# Fitting a nanobody to the aromatic face of a cold-shock protein

The surface we looked at was a stretch of beta sheet with exposed aromatic rings, bordered by charged side chains and loops. It belongs to a cold-shock protein from Candidatus Fukatsuia, and the binder covering it was a nanobody of 117 residues.

Target sequence: MKGSVKWFDEKKGFGFITPGDGSHDALVCSADIVTDGFKILNEGQIVEYDVEEGAKGPVAKNVRST

Starting nanobody: QVQLVESGGGLVQAGGSLRLSCAASGITFTINVMAWYRQDPGKQRALVARIESGGTIKYDDSVKGRFTISRDNAKNTVHLQMNSLKPEDTAVYYCNAIVYSEMADYWGQGTQVTVSS

Folding the sequences together gives this model.
């Protein structure tokens, strides 16, 4: 899936991705960010990711910049 | 059950003012971030203003000096004072809340703001 980063807090280690298809926001944790550098995301950044159903809604996995 | 309810939208002449309010109910936890987004026809929702419980505020550059965000922590309410309104401010305005302890966000249903020239 593709989406844009709505909000991400480096200190808390999580954020939300708004899917491009308009479905519910997905939770992203820093551990699930795929990068060689720092595991952070910026607001408005376009990402590609897999969706898994978590206890409190959609969770983004394998999150990478496009 | 968490609910965010926006109010205060409507039709206003250019140069006028509106005050938007958003009340959160069904939450017993601290709401860490409250924000206003807006959606222009045919576009994605974009940040207008954000306020954290610690007092940190961010505005989109297009509204700085014209809009003021504030929150009432006791009532879990966020406000957006919109002054010097322009036709470009016409959009549906959405309230958003982030709760760290739940790692969750919540959206309101939106309120229409229409600014006529």
């Amino acid at each position: 899936m593709k989406g844009s980063v709505k909000w991400f807090d480096e200190k808390k280690g999580f954020g939300f991705i708004t899917p491009g298809d308009g479905s519910h926001d997905a939770l992203v944790c820093s551990a699930d960010i795929v990068t060689d550098g720092f595991k952070i995301l910026n607001e408005g950044q376009i990402v590609e990711y897999d969706v898994e159903e978590g206890a409190k809604g959609p969770v983004a996995k394998n999150v990478r910049s496009t | 059950q968490v609910q965010l309810v926006e109010s205060g939208g409507g039709l206003v002449q250019a140069g006028g003012s509106l005050r938007l309010s958003c009340a959160a109910s069904g939450i017993t936890f601290t709401i860490n971030v409250m924000a206003w987004y807006r959606q222009d026809p045919g576009k994605q929702r974009a940040l207008v203003a954000r306020i954290e419980s610690g007092g940190t505020i961010k505005y989109d550059d297009s509204v700085k000096g014209r809009f003021t965000i504030s929150r009432d922590n006791a009532k879990n309410t966020v406000h957006l004072q919109m002054n010097s309104l322009k036709p470009e401010d016409t959009a549906v305005y959405y309230c958003n809340a982030i709760v760290y302890s739940e790692m969750a966000d919540y959206w309101g249903q939106g309120t229409q703001v229409t600014v006529s020239s």

Numbering runs sequentially along each chain, without an antibody scheme. Every structure and effect you will hear about came from a computed prediction of the interface, and none was measured.

At the start, the nanobody's CDR3 loop lay across the target's W7, F14 and F16, while charged residues paired with the target's K6, E43 and K56. A script chose swaps in the nanobody, and each mutant was built on and compared with the best design so far, which I'll call the baseline.

## 1. V33L, E102Y, A104K

Carrying V33L, E102Y and A104K, the complex was predicted to be more stable than the baseline. In CDR1, valine had only grazed the target's W7; the longer leucine packed against it, although the binder's R50 lost its contact there. In CDR3, Y102 gave up a salt bridge to the target's K56 but kept the backbone hydrogen bond, and K104 added one to that residue's backbone. We couldn't divide the credit, and all three swaps entered the baseline.

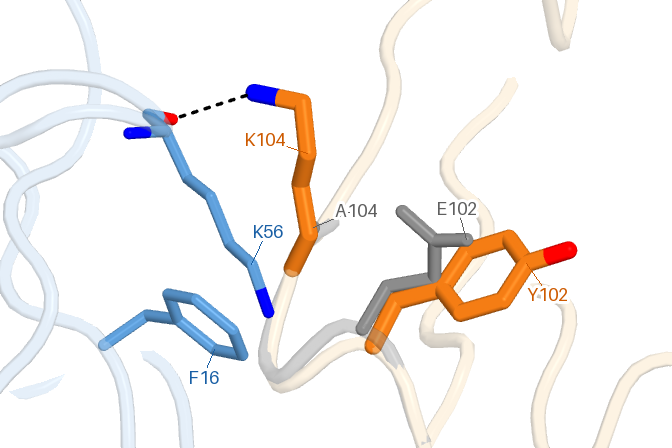
E102Y and A104K beside the target's F16 and K56, with old side chains gray, new ones orange and target residues blue. Throughout, dashed lines are the polar contacts of just the one model drawn; a bond that most other predictions lack is treated as absent in the text.

## 2. Y100F, M103A, D105S

Y100F, M103A and D105S left the predicted hold on the target far looser, with no reliable pose. These CDR3 positions had packed on the target's aromatic rings, and D105 had paired with its K6. Shortening the methionine and removing that charge plausibly cost both packing and attraction. The baseline stayed.

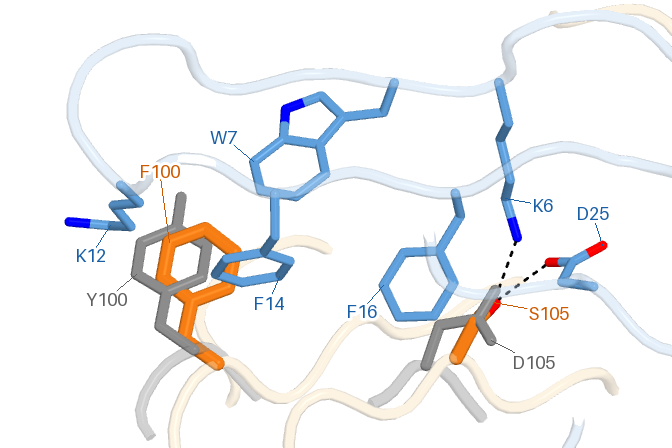
D105S and Y100F near the target's K6, W7, F14, F16 and D25.

## 3. K58A, I98Y, Y102F

Against the baseline, the K58A, I98Y and Y102F mutant ranked far lower for predicted binding. Alanine couldn't keep the salt bridge from the binder's K58, in CDR2, to the target's E43, and tyrosine added bulk where I98 had met the target's W7 and F16. With no trustworthy pose, we couldn't tell which mattered.

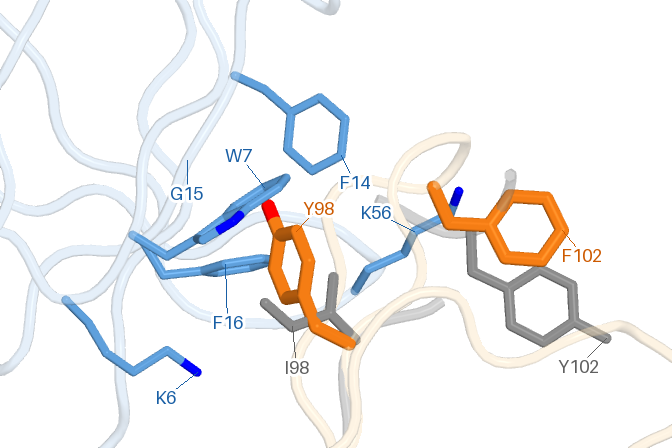
I98Y and Y102F, laid onto the baseline pose, near the target's W7, F14, F16 and K56.

## 4. N96Y, M103A, K104F

The N96Y, M103A and K104F mutant was expected to bind much less tightly, and its placement was uncertain. In the baseline, N96 and K104 had hydrogen-bonded to the target's K6 and K56, respectively. Two polar contacts were put at risk, and alanine again removed the methionine's reach toward the target's F14 and L27.

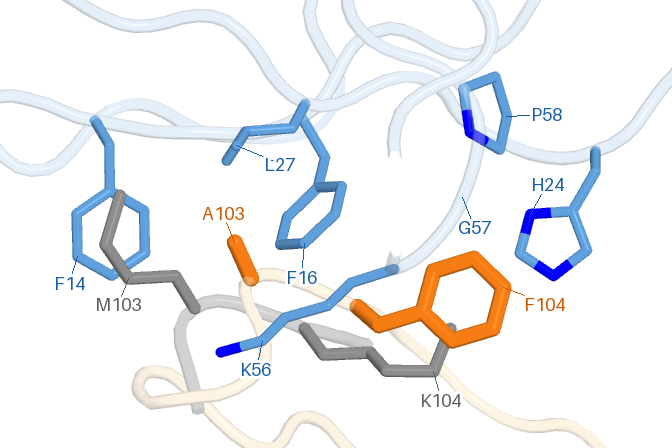
M103A and K104F near the target's F14, F16, L27 and K56.

## 5. K58Y, D105T

With K58Y and D105T, the modelled interface was likely far worse, and no convincing pose emerged. Each swap neutralized one end of a salt bridge, to the target's E43 and K6 respectively. Those attractions may have helped orient the binder.

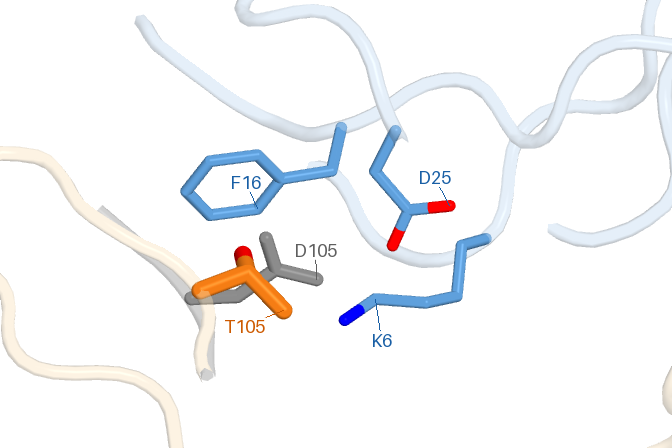
D105T, laid onto the baseline pose, beside the target's K6, F16 and D25.

## 6. I98Y, Y100F

Carrying I98Y and Y100F, the computed complex appeared more stable than the baseline, and the pose shifted. I98 had packed on the target's W7 and F16; Y98 lay against K6, F16 and D25, hydrogen-bonding to D25. That suits tyrosine, a ring with a polar tip, at the edge of an aromatic patch. F100 traded the target's K12 for F16 and so touched all three rings.

The binder's E52 gained packing and a hydrogen bond with the target's W7, though it sat near the like-charged D9. The binder's Y37 and N96 let go of the target's K6, and Y102 moved its backbone hydrogen bond from the target's K56 to H24. Notice that each swap had already appeared in a poorly ranked mutant, so their company mattered. Both joined the baseline.

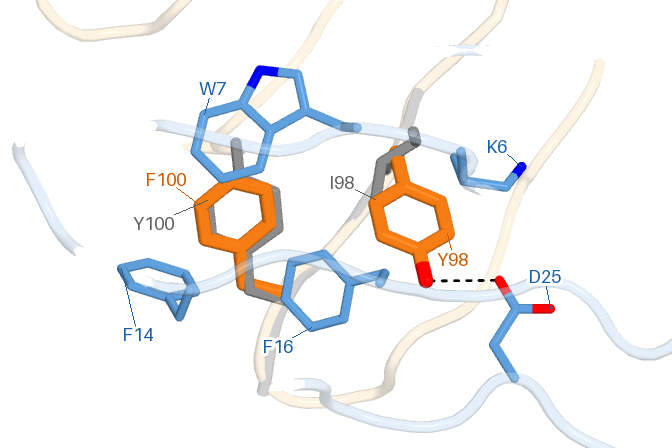
I98Y and Y100F, with the old binder laid onto the new pose, among the target's K6, W7, F14, F16 and D25.

## 7. E52I, F100I, M103L

E52I, F100I and M103L loosened the predicted grip greatly, leaving no dependable pose. Isoleucine couldn't supply E52's hydrogen bond to the target's W7, or F100's flat ring. M103 now nestled among the target's F16, H24 to L27 and G57, where branched leucine may have fitted less well. We kept the baseline.

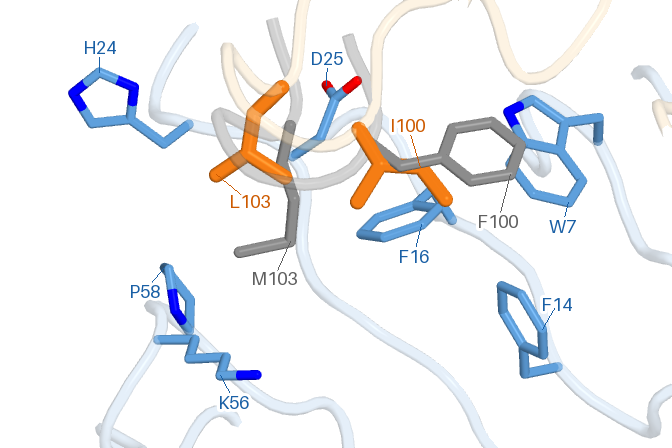
M103L and F100I near the target's W7, F14, F16, H24 and D25.

## 8. L33V, Y98L

Set against the baseline, L33V with Y98L ranked far lower in predicted binding and couldn't be placed with confidence. Valine shortened the side chain that reached the target's W7, and leucine lacked the hydroxyl that bonded to its D25. Both losses could have contributed.

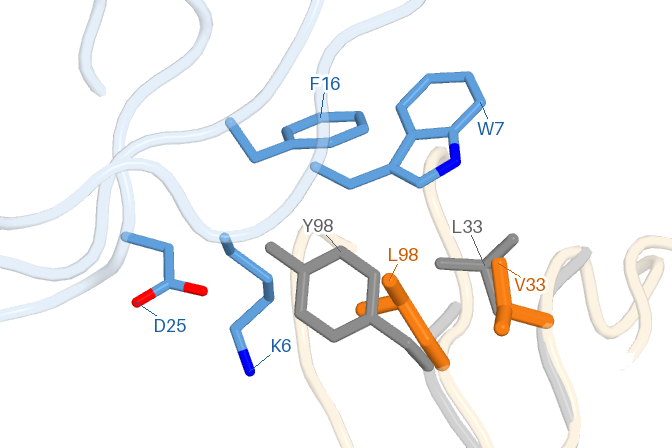
Y98L and L33V, laid onto the baseline pose, near the target's K6, W7, F16 and D25.

## 9. K58T, Y98H

The K58T and Y98H mutant was predicted to bind much more weakly, with no settled pose. Threonine removed a charge partner of the target's E43. Histidine offered a polar ring, but perhaps one too short to span the target's F16 and D25 as tyrosine had.

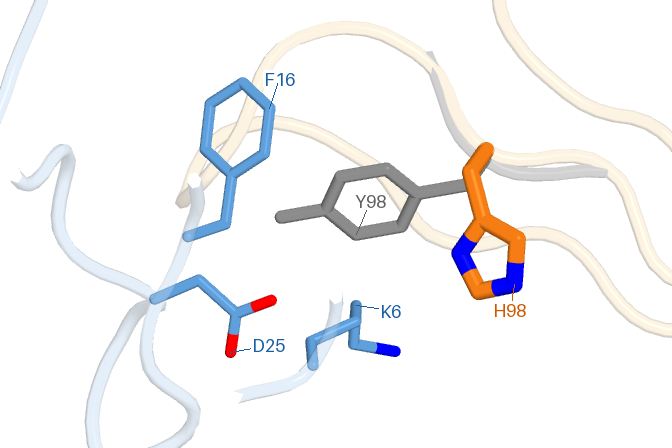
Y98H, laid onto the baseline pose, beside the target's K6, F16 and D25.

## 10. S101D, D105Y

For S101D and D105Y, the computed interface was probably much poorer, and the pose was unresolved. S101 had made no consistent target contact. Replacing D105 removed a like charge near the target's D25, but also the salt bridge to its K6, which may have been worth more.

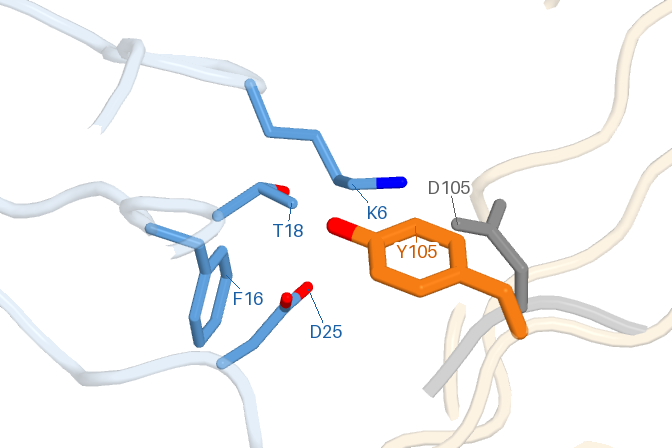
D105Y, laid onto the baseline pose, near the target's K6, F16, T18 and D25.

## 11. F100W, Y102K

With F100W and Y102K, the modelled complex looked far less stable and had no reliable arrangement. Tryptophan may have been too large for phenylalanine's place among the target's three rings. Y102 had bonded to the target's H24 through backbone, so that contact said little about what lysine did.

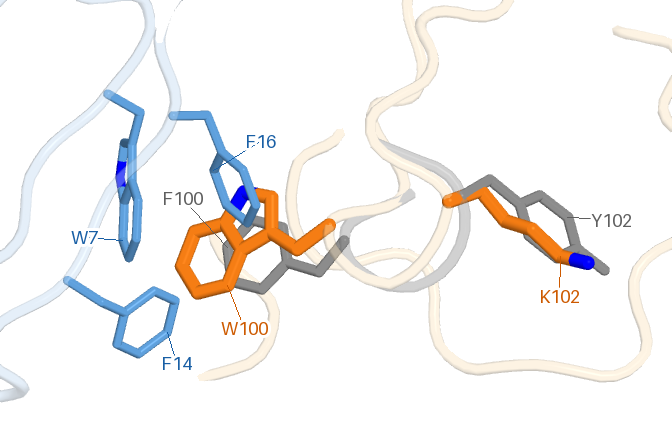
F100W and Y102K, laid onto the baseline pose, near the target's W7, F14 and F16.

## 12. Y102S, M103R

Y102S and M103R left the predicted hold looser than the baseline's. Here we had a pose to read. R103 kept much of the methionine's packing and hydrogen-bonded to the backbone of the target's D25, K56 and P58, but no longer packed on H24 or A26. S102 made no lasting contact, and the binder's Y98 lost its packing on D25. The extra hydrogen bonds apparently didn't repay those losses.

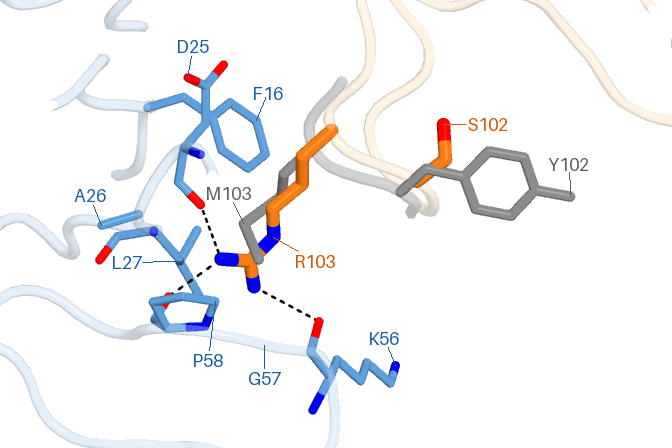
M103R and Y102S near the target's F16, D25, L27, K56 and P58.

## 13. R50G, E52K, Y98F

Compared with the baseline, R50G, E52K and Y98F ranked far lower for predicted binding, without a credible pose. Glycine removed a CDR2 salt bridge to the target's E43, lysine reversed the charge beside its W7, and phenylalanine dropped the hydroxyl that reached its D25. Any attraction between K52 and the target's D9 apparently wasn't enough.

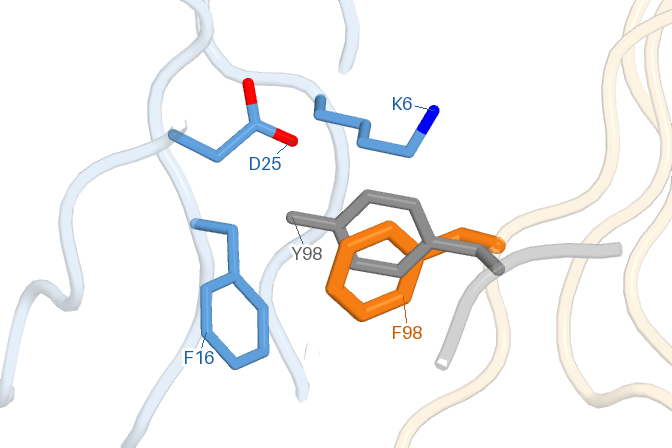
Y98F beside the target's K6, F16 and D25.

## 14. L33A, K58R, F100M

The L33A, K58R and F100M mutant was expected to bind far less tightly, and its pose was uncertain. Arginine preserved the charge facing the target's E43. The other swaps shrank one side chain and removed a ring from another, both against the target's W7, so poorer packing was a plausible cause.

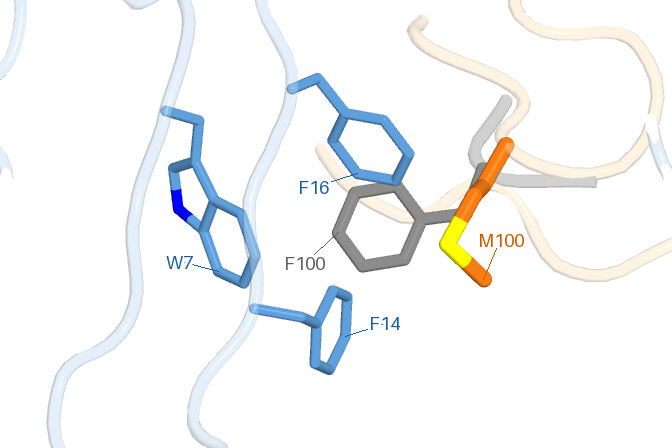
F100M, laid onto the baseline pose, among the target's W7, F14 and F16.

## 15. K58W, Y102L

With K58W and Y102L, the predicted interface was likely much worse, and no firm pose appeared. A bulky neutral ring replaced the lysine paired with the target's E43. Leucine could in principle have kept the backbone bond to the target's H24, though it may have altered the loop.

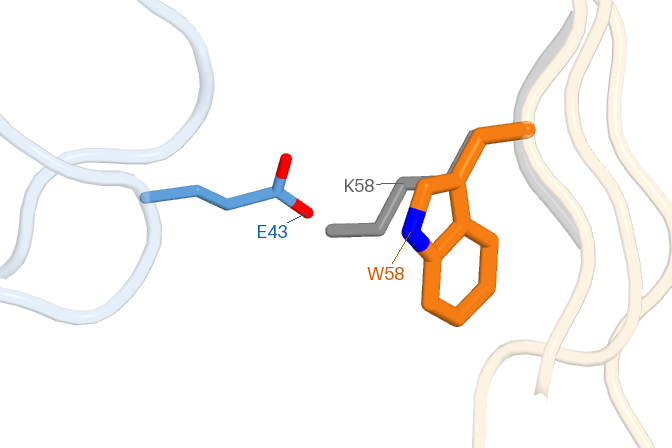
K58W, laid onto the baseline pose, beside the target's E43.

## 16. Y98W, F100I, S101R

Carrying Y98W, F100I and S101R, the complex was computed to be far less stable, with no trustworthy placement. Both CDR3 rings that packed on the target's F16 changed shape, one growing and one becoming a branched chain, which probably disturbed the fit. Arginine's part was unclear.

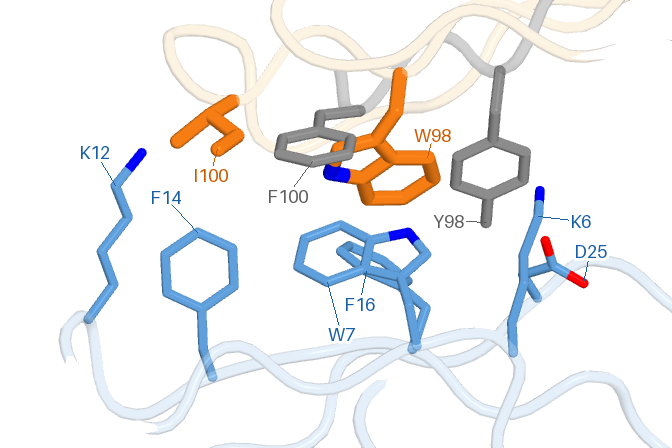
Y98W and F100I near the target's K6, W7, F14, F16 and D25.

## 17. R50K, Y98K

R50K and Y98K made the modelled hold far looser, and the pose was in doubt. K50 kept a positive charge for the target's E43, with less reach. K98 might have paired with the target's D25, but it gave up the ring and risked repelling the target's K6.

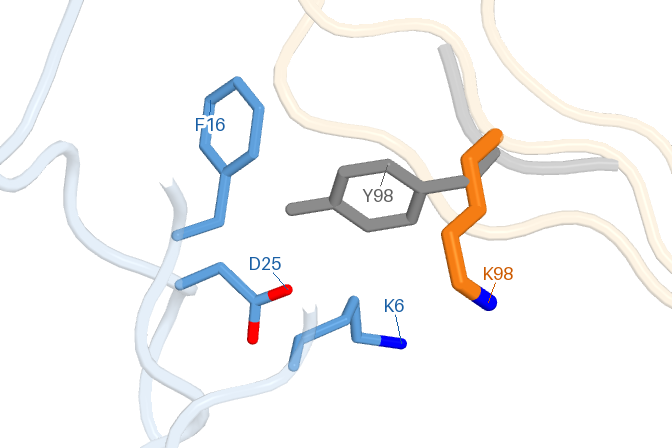
Y98K, laid onto the baseline pose, beside the target's K6, F16 and D25.

## 18. F100L, S101A, D105G

Measured against the baseline by prediction, F100L, S101A and D105G ranked far lower for binding and gave no clear pose. Leucine offered no ring to the target's aromatic patch, and glycine erased the salt bridge to its K6 while probably making CDR3 more flexible.

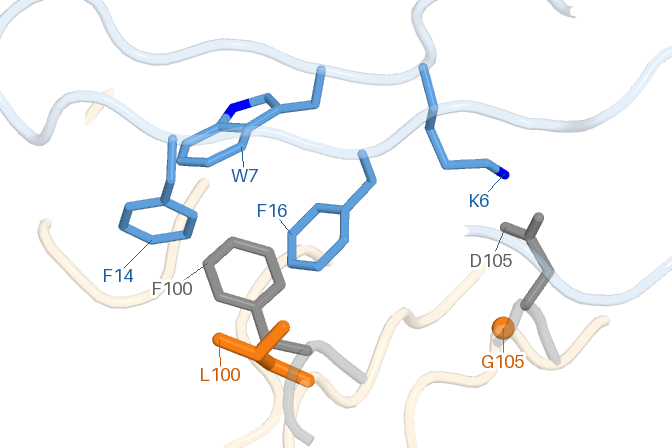
F100L and D105G, laid onto the baseline pose, near the target's K6, W7, F14 and F16.

## What this surface asked of a binder

The best design was mutant 6, carrying V33L, I98Y, Y100F, E102Y and A104K. Its predicted binding was far better than the starting nanobody's, although the modelled interface was only moderately confident.

Final nanobody: QVQLVESGGGLVQAGGSLRLSCAASGITFTINLMAWYRQDPGKQRALVARIESGGTIKYDDSVKGRFTISRDNAKNTVHLQMNSLKPEDTAVYYCNAYVFSYMKDYWGQGTQVTVSS

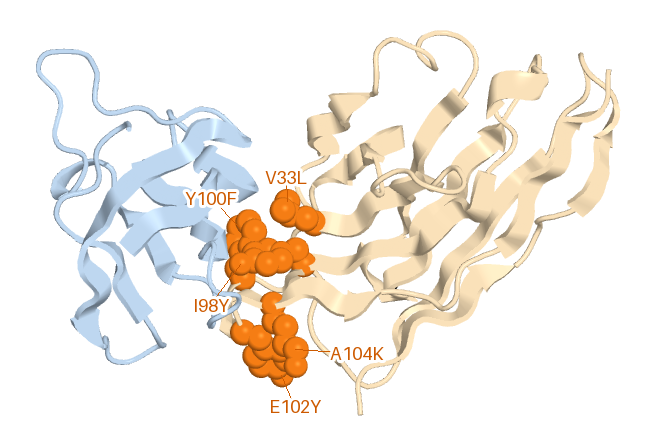
The whole final complex, target pale blue and binder pale orange, with side chains that differ from the start as orange spheres.

Swaps always came in groups, so the lessons for single positions are inferences. At the center, the predictions favored phenylalanine at binder position 100, against the target's W7, F14 and F16, and tyrosine at 98, packing on F16 while bonding to D25. They favored flexible methionine at 103 along the target's H24 to L27, with the binder's Y102 holding H24 through backbone, and the binder's L33 and E52 against W7.

Around the rim, they favored complementary charges: the binder's R50 and K58 for the target's E43, and its D105 for the target's K6. What they disfavored were combinations that removed those salt bridges, shortened the side chains at 33 or 103, or replaced Y98 or F100, even with another aromatic ring.